# Reading a nanobody interface on an Asp23/Gls24 family protein

The target is an Asp23/Gls24 family envelope stress response protein from Nocardiopsaceae, or possibly one domain of it: MAAADGDPGEVARRLVREAERFPDVVELSSGGFGTLTTPVPGGRVLGVAVRDDSVEVGVVVRFGRPLPEIAAELRRGLTPVAGGRTVHVSVEDVVAGLRDGARTGG

The starting binder is a nanobody, numbered straight along its chain: QVQLQESGGGLVQPGGSLRLSCAASGSDAMSTYEGWYRQAPGKQREPVAISGNKVMLYYAEPVKGRFTISRDNAQNKVYLQMNSLKPEDTAVYYCWLDFPTALEASWGQGTQVTVSS

Here is the predicted structure of the unmutated complex.
Amino acid sequence: MAAADGDPGEVARRLVREAERFPDVVELSSGGFGTLTTPVPGGRVLGVAVRDDSVEVGVVVRFGRPLPEIAAELRRGLTPVAGGRTVHVSVEDVVAGLRDGARTGG
Amino acid sequence: QVQLQESGGGLVQPGGSLRLSCAASGSDAMSTYEGWYRQAPGKQREPVAISGNKVMLYYAEPVKGRFTISRDNAQNKVYLQMNSLKPEDTAVYYCWLDFPTALEASWGQGTQVTVSS
Repeated sequence: MAAADGDPGEVARRLVREAERFPDVVELSSGGFGTLTTPVPGGRVLGVAVRDDSVEVGVVVRFGRPLPEIAAELRRGLTPVAGGRTVHVSVEDVVAGLRDGARTGG
Repeated sequence: QVQLQESGGGLVQPGGSLRLSCAASGSDAMSTYEGWYRQAPGKQREPVAISGNKVMLYYAEPVKGRFTISRDNAQNKVYLQMNSLKPEDTAVYYCWLDFPTALEASWGQGTQVTVSS
């Protein structure tokens, strides 16, 4: 039988790892209100909110490629590790082409 | 269903100005950011200007100081003021208003800007 779609914290950690592999992604972001997080024992996984049938992933991306195309590629790449959930991507900030100095609201 | 309509393109001489407009209809949701993108023949679509929350405001290097993005929330319109136009600005221009829950990326027809020398 298919296993449960995984513990939300485990799903969140996998989503963070996979998102960080995308060249356009500078870092995960908890959003302007700090709400894009997943509670786990002892803390929170930042940048991902896991819900029953969806996840929301907040990212800071590098300026260069069209943001809608980056978001679509992330949705496709993250879907296999979302535990059967729909992936929503929120672009929280855009930074210059340098890899350092990302700032987020969370 | 959100529908976007770009307008304001046309033929102008180098050094001229155009103001592009983008009207959005069909959504009560607040977008997280808006942007203008352009595609010249044979090239990939590229960002021109992006604006969002109080800290998100970016322009592509070739247009800095010449183009200005702005938004009229009361009319739900986004604008791109283009000054000091150059032949290399010739392209189809597209707007995008991003809604956090949108699952599809769907570009409109855009508006043609032609800068002839």

Every structure and every verdict on binding here came from computer prediction; nothing was measured at the bench.

## The tip of CDR3 and its neighbors

The first design changed two residues of the starting nanobody, which served as the template: Y59W in CDR2 and P100Q in CDR3. The pair is predicted to be damaging. In the template, Y59 only grazed the target's F63, and P100 had no lasting contact. With both changes, the model no longer settled on a trustworthy binding arrangement. Such slight contacts don't explain the loss, and the two changes can't be separated.

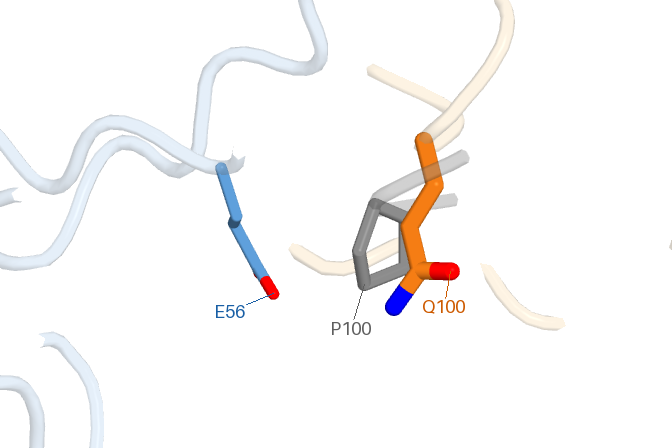
P100Q, with the old side chain in gray, the new one in orange and the target's E56 in blue. The close-ups each come from a single predicted structure, whose polar contacts are dashed; the discussion ignores those that don't recur across predictions.

The template was unchanged when Y33M, in CDR1, was paired with P100F. This combination is predicted to be strongly damaging. Y33 had rested its ring against the target's L67, while P100 still touched nothing steadily. The modeled complex lost its definition. Methionine is greasy but not aromatic, so the missing ring may have mattered, though P100F could equally be to blame.

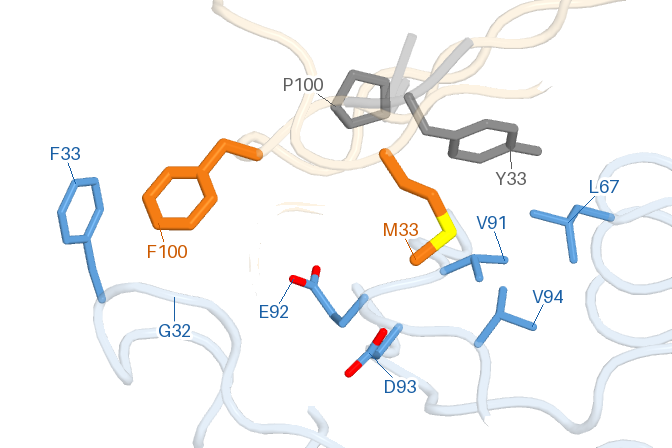
Y33M and P100F, with the target's G32, F33, L67, V91, E92, D93 and V94.

Next came T101V and L103F, both in CDR3 and both made on the same starting template. Together they are predicted to be strongly damaging. T101 had no steady partner, but L103 lay against the target's H88. No dependable pose remained with phenylalanine there. The larger ring may not have fitted the space leucine had filled, although T101V clouds that reading.

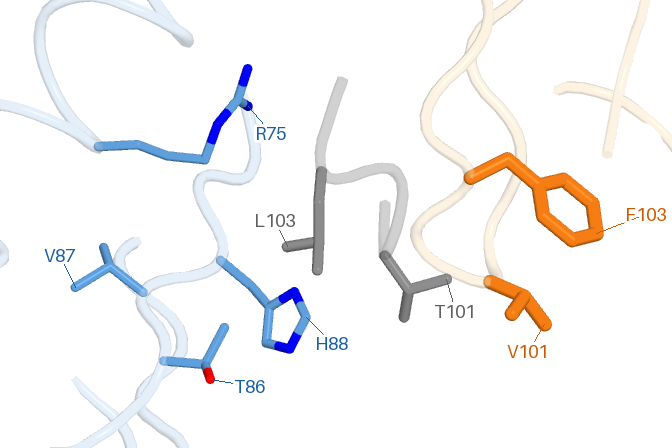
L103F and T101V, laid onto the earlier design's pose, with the target's R75, T86, V87 and H88.

V55I in CDR2 was then combined with T101H, again on the starting template. The prediction was strongly damaging. V55 had made only marginal contact with the target's D93, and T101 had none that lasted. Isoleucine is just one carbon larger than valine, yet the binding arrangement became uncertain. The contacts offer no explanation, and neither change can be singled out.

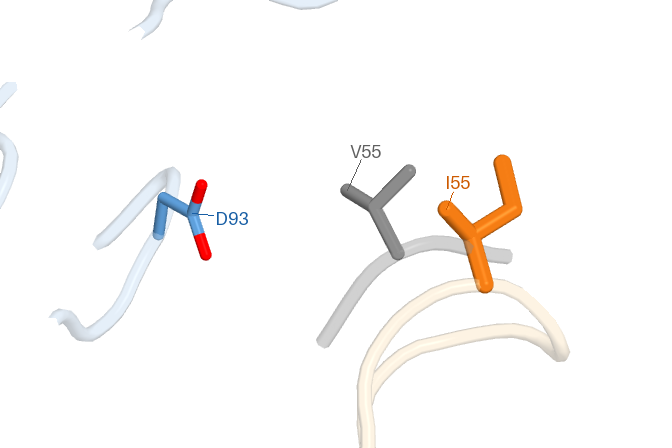
V55I, laid onto the earlier design's pose, with the target's D93.

## Position 33 in CDR1 and its partners

With the template still the starting nanobody, Y33H was made alongside T101V. The two are predicted to be damaging. Y33 had covered the target's L67; T101 had no stable contact to lose. Once again the model gave no reliable placement. Histidine keeps an aromatic ring, but a smaller and more polar one, which probably suits a leucine less well.

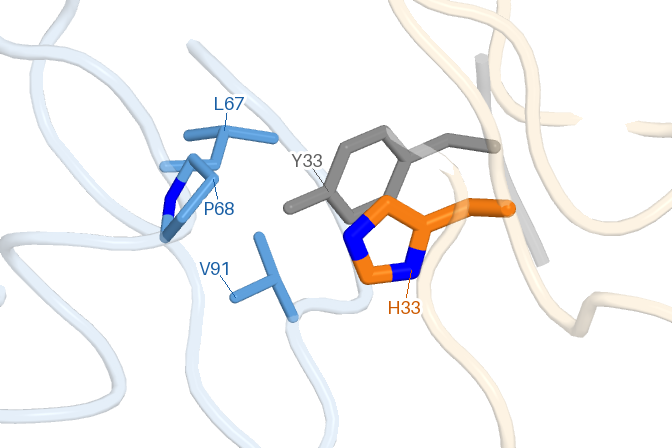
Y33H, with the target's L67, P68 and V91.

Y33L and L103E followed, on that same template, and are predicted to be strongly damaging. The tyrosine's contact with the target's L67 and the leucine's contact with H88 were both put at risk, and the complex could no longer be placed with confidence. Glutamate gives up the greasy surface that L103 offered, which may have hurt, but Y33L was changed at the same time.

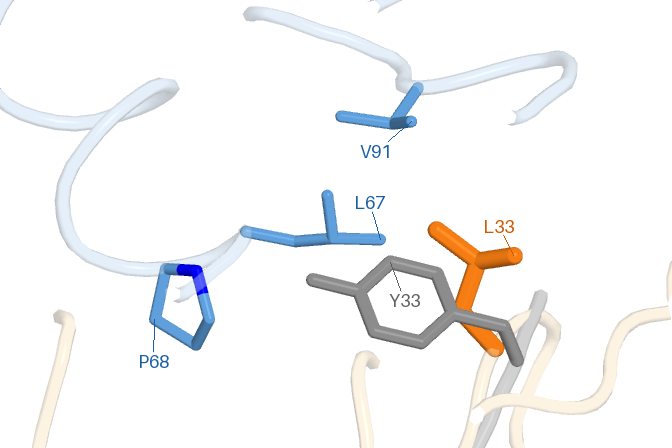
Y33L, laid onto the earlier design's pose, with the target's L67, P68 and V91.

Y33K was next, together with N53Y in CDR2, and the template had not moved. This design is predicted to be damaging. Y33 had packed against the target's L67, whereas N53 had no steady neighbor on the target. The modeled pose became unreliable. A charged lysine is a poor replacement for an aromatic ring over leucine, so Y33K is a plausible culprit, though not a proven one.

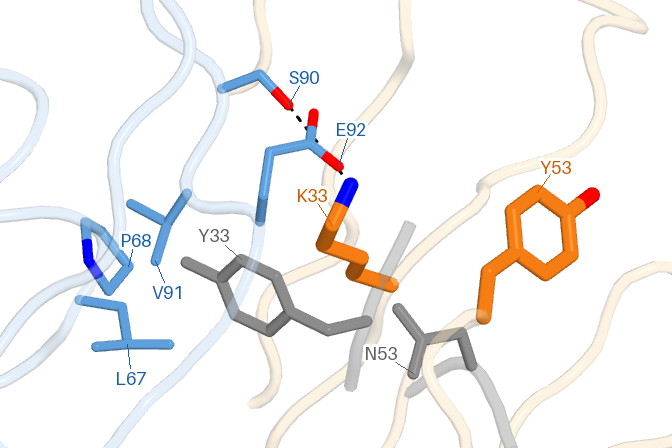
Y33K and N53Y, with the target's L67, P68, S90, V91 and E92.

## CDR2 along the target's strand

M56L in CDR2 was joined by A102Q in CDR3, still on the starting template. The result is predicted to be strongly damaging. M56 had lain along the target's E92, D93 and V94, while A102 made no lasting contact. No firm arrangement survived. Leucine is as greasy as methionine, so loss of hydrophobic character doesn't account for this, and the cause stays open.

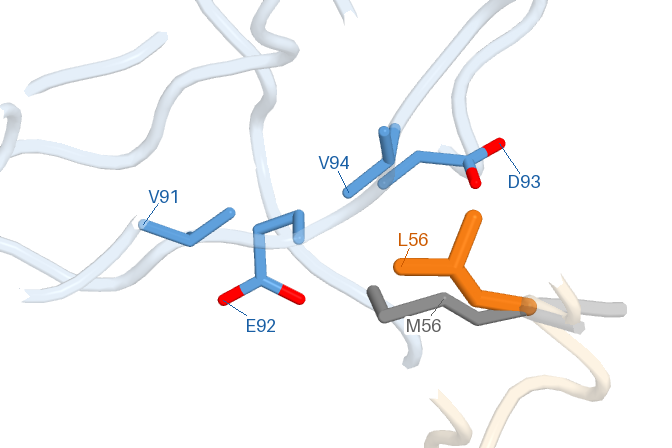
M56L, laid onto the earlier design's pose, with the target's V91, E92, D93 and V94.

Y58H in CDR2 and D98L in CDR3 were made together on the starting nanobody. The pair is predicted to be advantageous, so both changes were carried into a new template. H58 kept the tyrosine's contacts with the target's F63, V94 and V95, kept the hydrogen bond to the backbone of V94, and added A96. D98 had touched nothing steadily, but L98 settled against L67, P68 and V91.

The whole pose shifted. Y33 gained contacts with V91 and V94 and a hydrogen bond to the backbone of V91, while R45, P47 and M56 each gave up one contact. A greasy side chain replacing a charged one among greasy target residues probably helped, but Y58H came with it.

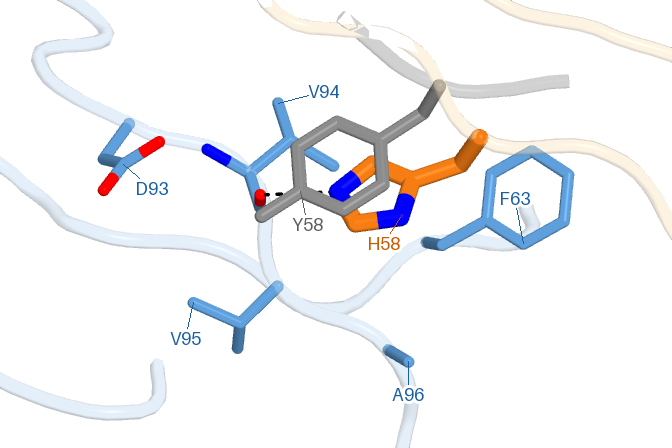
Y58H, with the target's F63, D93, V94, V95 and A96.

## Position 33 and the edge of CDR2

On this new template, Y33I was paired with Y59F. The combination is predicted to be strongly damaging. Y33 now touched the target's L67, V91 and V94 and bonded to the backbone of V91; Y59 still only skimmed F63. With the changes, the model lost its confident pose. Isoleucine is hydrophobic but has no ring, which may explain the loss if Y59F was harmless.

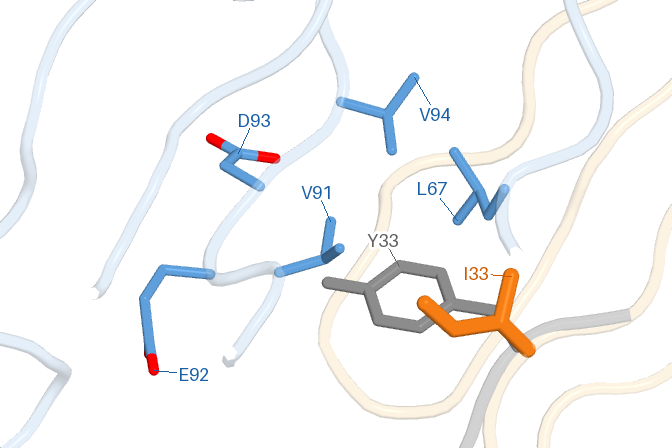
Y33I, laid onto the earlier design's pose, with the target's L67, V91, E92, D93 and V94.

Y33F and Y59H were then tried on the same template, and are predicted to be tolerated, with no clear gain or loss. F33 kept all three packing contacts, with the target's L67, V91 and V94, but lost the hydrogen bond to the backbone of V91. H59 brushed F63 much as tyrosine had. The ring at position 33 may therefore matter more than its hydroxyl. The template stayed as it was.

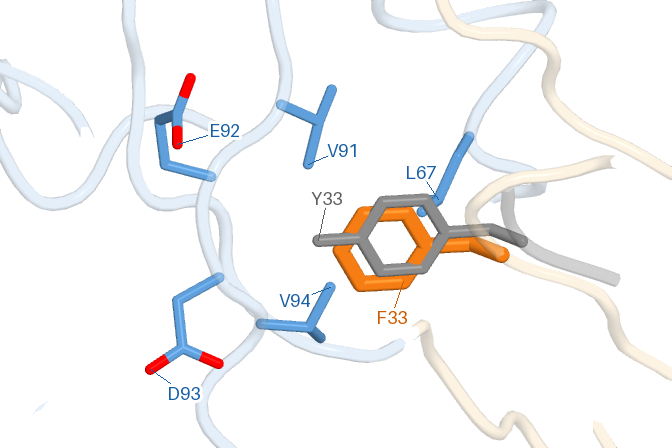
Y33F, with the target's L67, V91, E92, D93 and V94.

N53S and M56K, both in CDR2, were also predicted to be tolerated, and neither was carried forward. N53 and its serine replacement both lacked steady contacts. M56 had rested on the target's V94, and K56 gave that up. Nearby, however, K54 formed a salt bridge with E92 and V55 moved onto V94. These gains may have offset the lost methionine contact.

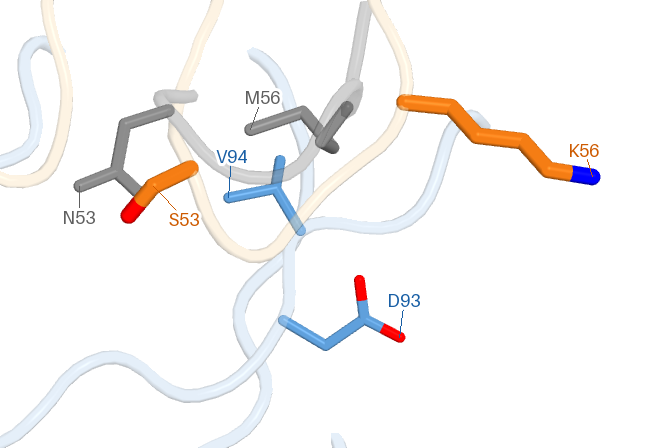
M56K and N53S, with the target's D93 and V94.

## The CDR3 tip and CDR2 in the shifted pose

T101N and L103A were made on the template carrying H58 and L98. They are predicted to be advantageous, and both joined the template. N101 formed a hydrogen bond to the target's H88, where threonine had made no steady contact. L103 no longer had a lasting contact in this pose, so trimming it to alanine cost none. Less favorably, R45 came near the target's R65, which has the same charge. The new hydrogen bond is a reasonable source of the gain, though L103A could have contributed.

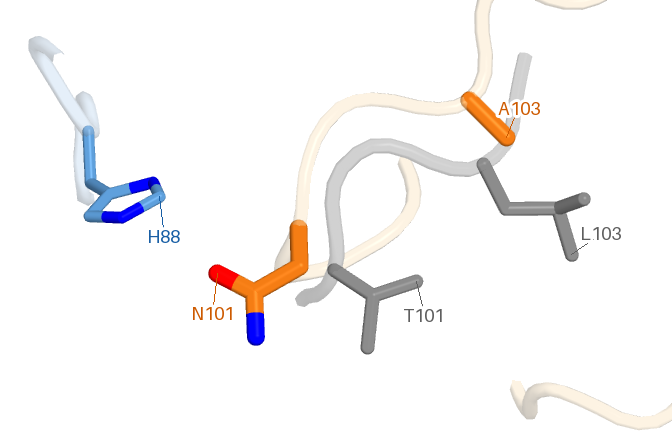
T101N and L103A, with the target's H88.

M56K returned on this updated template, now beside Y59N. The pair is predicted to be advantageous, and both changes were kept. On paper, much was lost: M56's contact with the target's V94, Y59's faint touch on F63, Y33's bond to the backbone of V91, and H58's bond to the backbone of V94 along with its packing there. In return, K54 packed against D93 and A60 against F63. The contacts don't explain the improvement. A positive charge near the acidic E92 and D93 may help, but the same lysine was merely tolerated beside N53S.

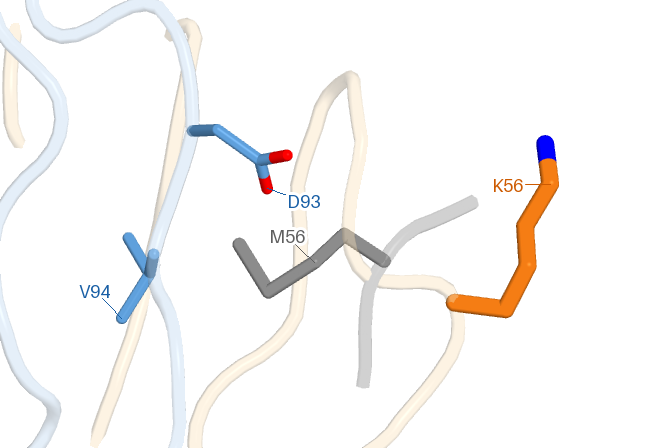
M56K, with the target's D93 and V94.

## The center of CDR2 and CDR3

G52L and H58Y were introduced on the template that now held K56 and N59. Together they are predicted to be strongly damaging. Yet contacts were added: L52 reached the target's D93 and V94, while Y58 touched F63, V94, V95 and A96 and bonded to the backbone of V94. K56 also formed a salt bridge with D93. The pose shifted, Y33 lost V94 and K54 lost D93. Those losses look too small to explain the verdict, a reminder that more contacts need not mean better predicted binding.

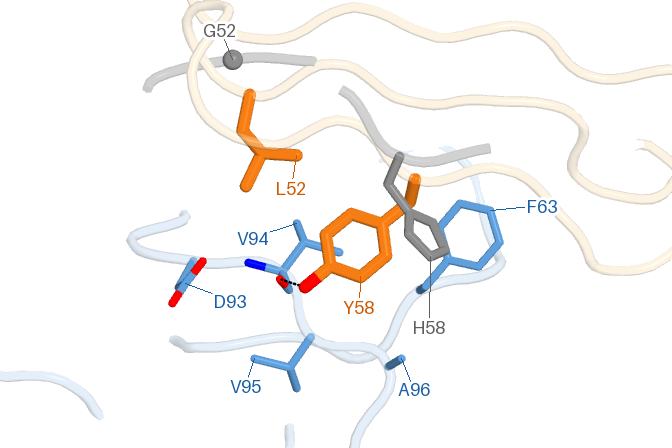
H58Y and G52L, with the target's F63, D93, V94, V95 and A96.

I50T in CDR2 and L98R in CDR3 came next, with the template unchanged. This design is predicted to be strongly damaging. I50 had packed against the target's F63, L67 and V94, and L98 against L67, P68 and V91. No credible arrangement was left. Both changes put polar or charged groups where greasy ones had met a greasy surface, a likely reason for the failure, though their shares can't be divided.

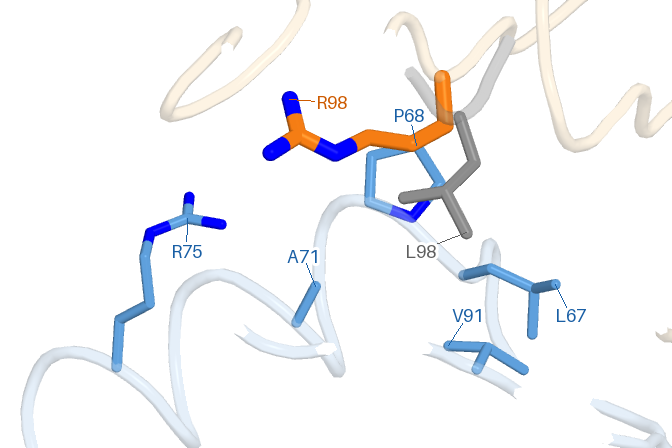
L98R, laid onto the earlier design's pose, with the target's L67, P68, A71, R75 and V91.

W96R and E104D, both in CDR3, were made on the same template and are predicted to be damaging. W96 had covered the target's P66, L67 and P68. R96 kept P66 and formed a salt bridge with E69, but R45 lost its own salt bridge with E69 and its packing on P66. E104 had only skimmed R75, and D104 only skimmed P68. K54 did gain a salt bridge with E92. The likeliest cost was the tryptophan's broad greasy surface, since the new bridge to E69 merely replaced an old one.

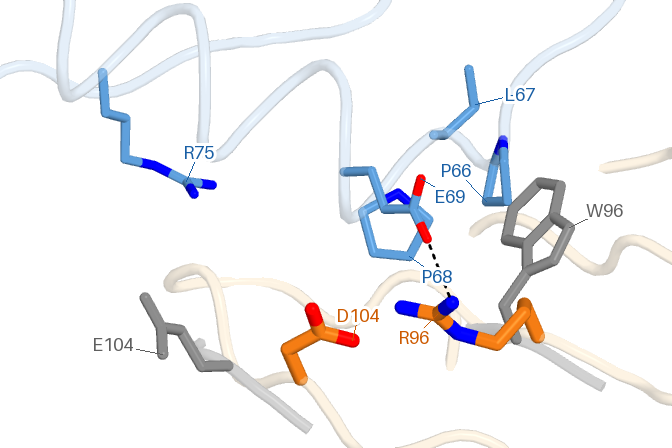
W96R and E104D, with the target's P66, L67, P68, E69 and R75.

## Position 33 alongside CDR3

Y33D and L98A were tried on the template still holding Y33 and L98, and are predicted to be damaging. Y33 had packed on the target's L67, V91 and V94 and bonded to the backbone of E92; D33 kept only L67. L98 had touched L67, P68 and V91; A98 kept only P68. R45 also lost its salt bridge with E69. New hydrogen bonds from Y37 to the backbone of G64 and from K54 to S90 didn't make up for this. The lost greasy surface is a likely cause, shared between the two changes.

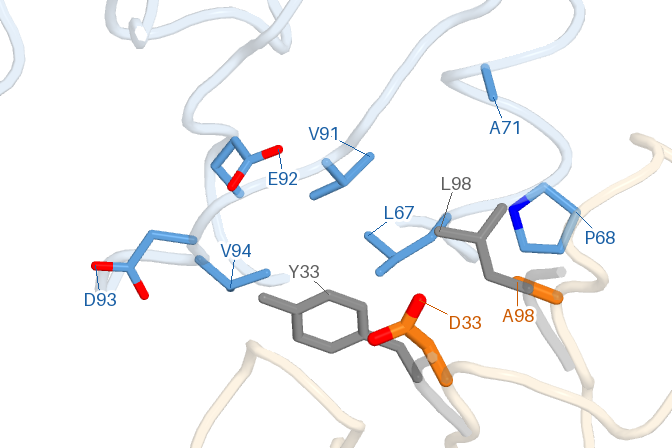
Y33D and L98A, with the target's L67, P68, A71, V91, E92, D93 and V94.

Y33I was made again on this template, this time with A102E. The design is predicted to be strongly damaging. The tyrosine's packing on the target's L67, V91 and V94 and its bond to the backbone of E92 were at stake, while A102 had only a passing contact with R75. The model found no secure pose. As before, a ringless side chain may fill this site poorly, but A102E may also have done harm.

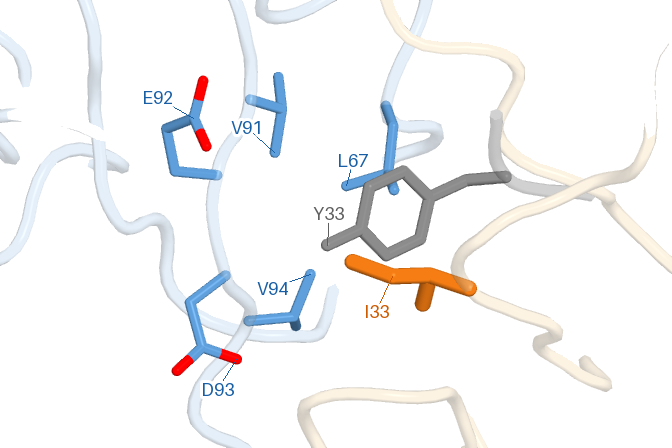
Y33I, with the target's L67, V91, E92, D93 and V94.

The strongest design by prediction was therefore the template carrying Y58H, D98L, T101N, L103A, M56K and Y59N. It is predicted to be greatly improved over the starting nanobody, with moderate confidence in its interface: QVQLQESGGGLVQPGGSLRLSCAASGSDAMSTYEGWYRQAPGKQREPVAISGNKVKLHNAEPVKGRFTISRDNAQNKVYLQMNSLKPEDTAVYYCWLLFPNAAEASWGQGTQVTVSS

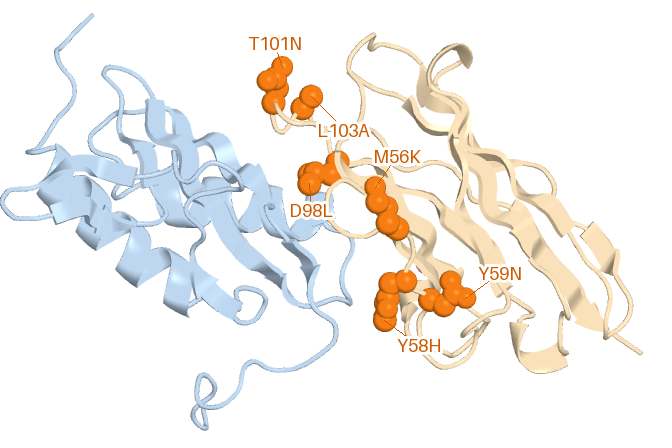
The whole final complex, with the target in pale blue, the binder in pale orange and the side chains that differ from the start as orange spheres.

## What this target wants from a binder

The predictions favor a greasy center with polar and charged contacts around it. The binder's Y33, I50, W96 and L98 meet the target's F63, P66, L67, P68, V91 and V94, and each appears to need a sizable hydrophobic side chain. At position 33, a large aromatic ring is favored: phenylalanine was tolerated, while methionine, histidine, leucine, lysine, isoleucine and aspartate all appeared in weaker designs, always with a second change. At position 98, leucine is favored over arginine or alanine, again with partners changed too.

Around that center, the predictions favor asparagine at position 101, near the target's H88, and small alanine at position 103. Lysines at 54 and 56 suit the neighborhood of the acidic E92 and D93, while R45 can pair with E69. Histidine at position 58 belongs to the favored design, but its own value was never isolated.

The predictions advise against placing polar or charged groups in the greasy center, even when they bring a new salt bridge. They also call for caution at P100, A102 and G52, where every change tried came in a weaker design, though never alone. Finally, a count of contacts is a poor guide by itself: one favored design lost several, and one strongly disfavored design gained several.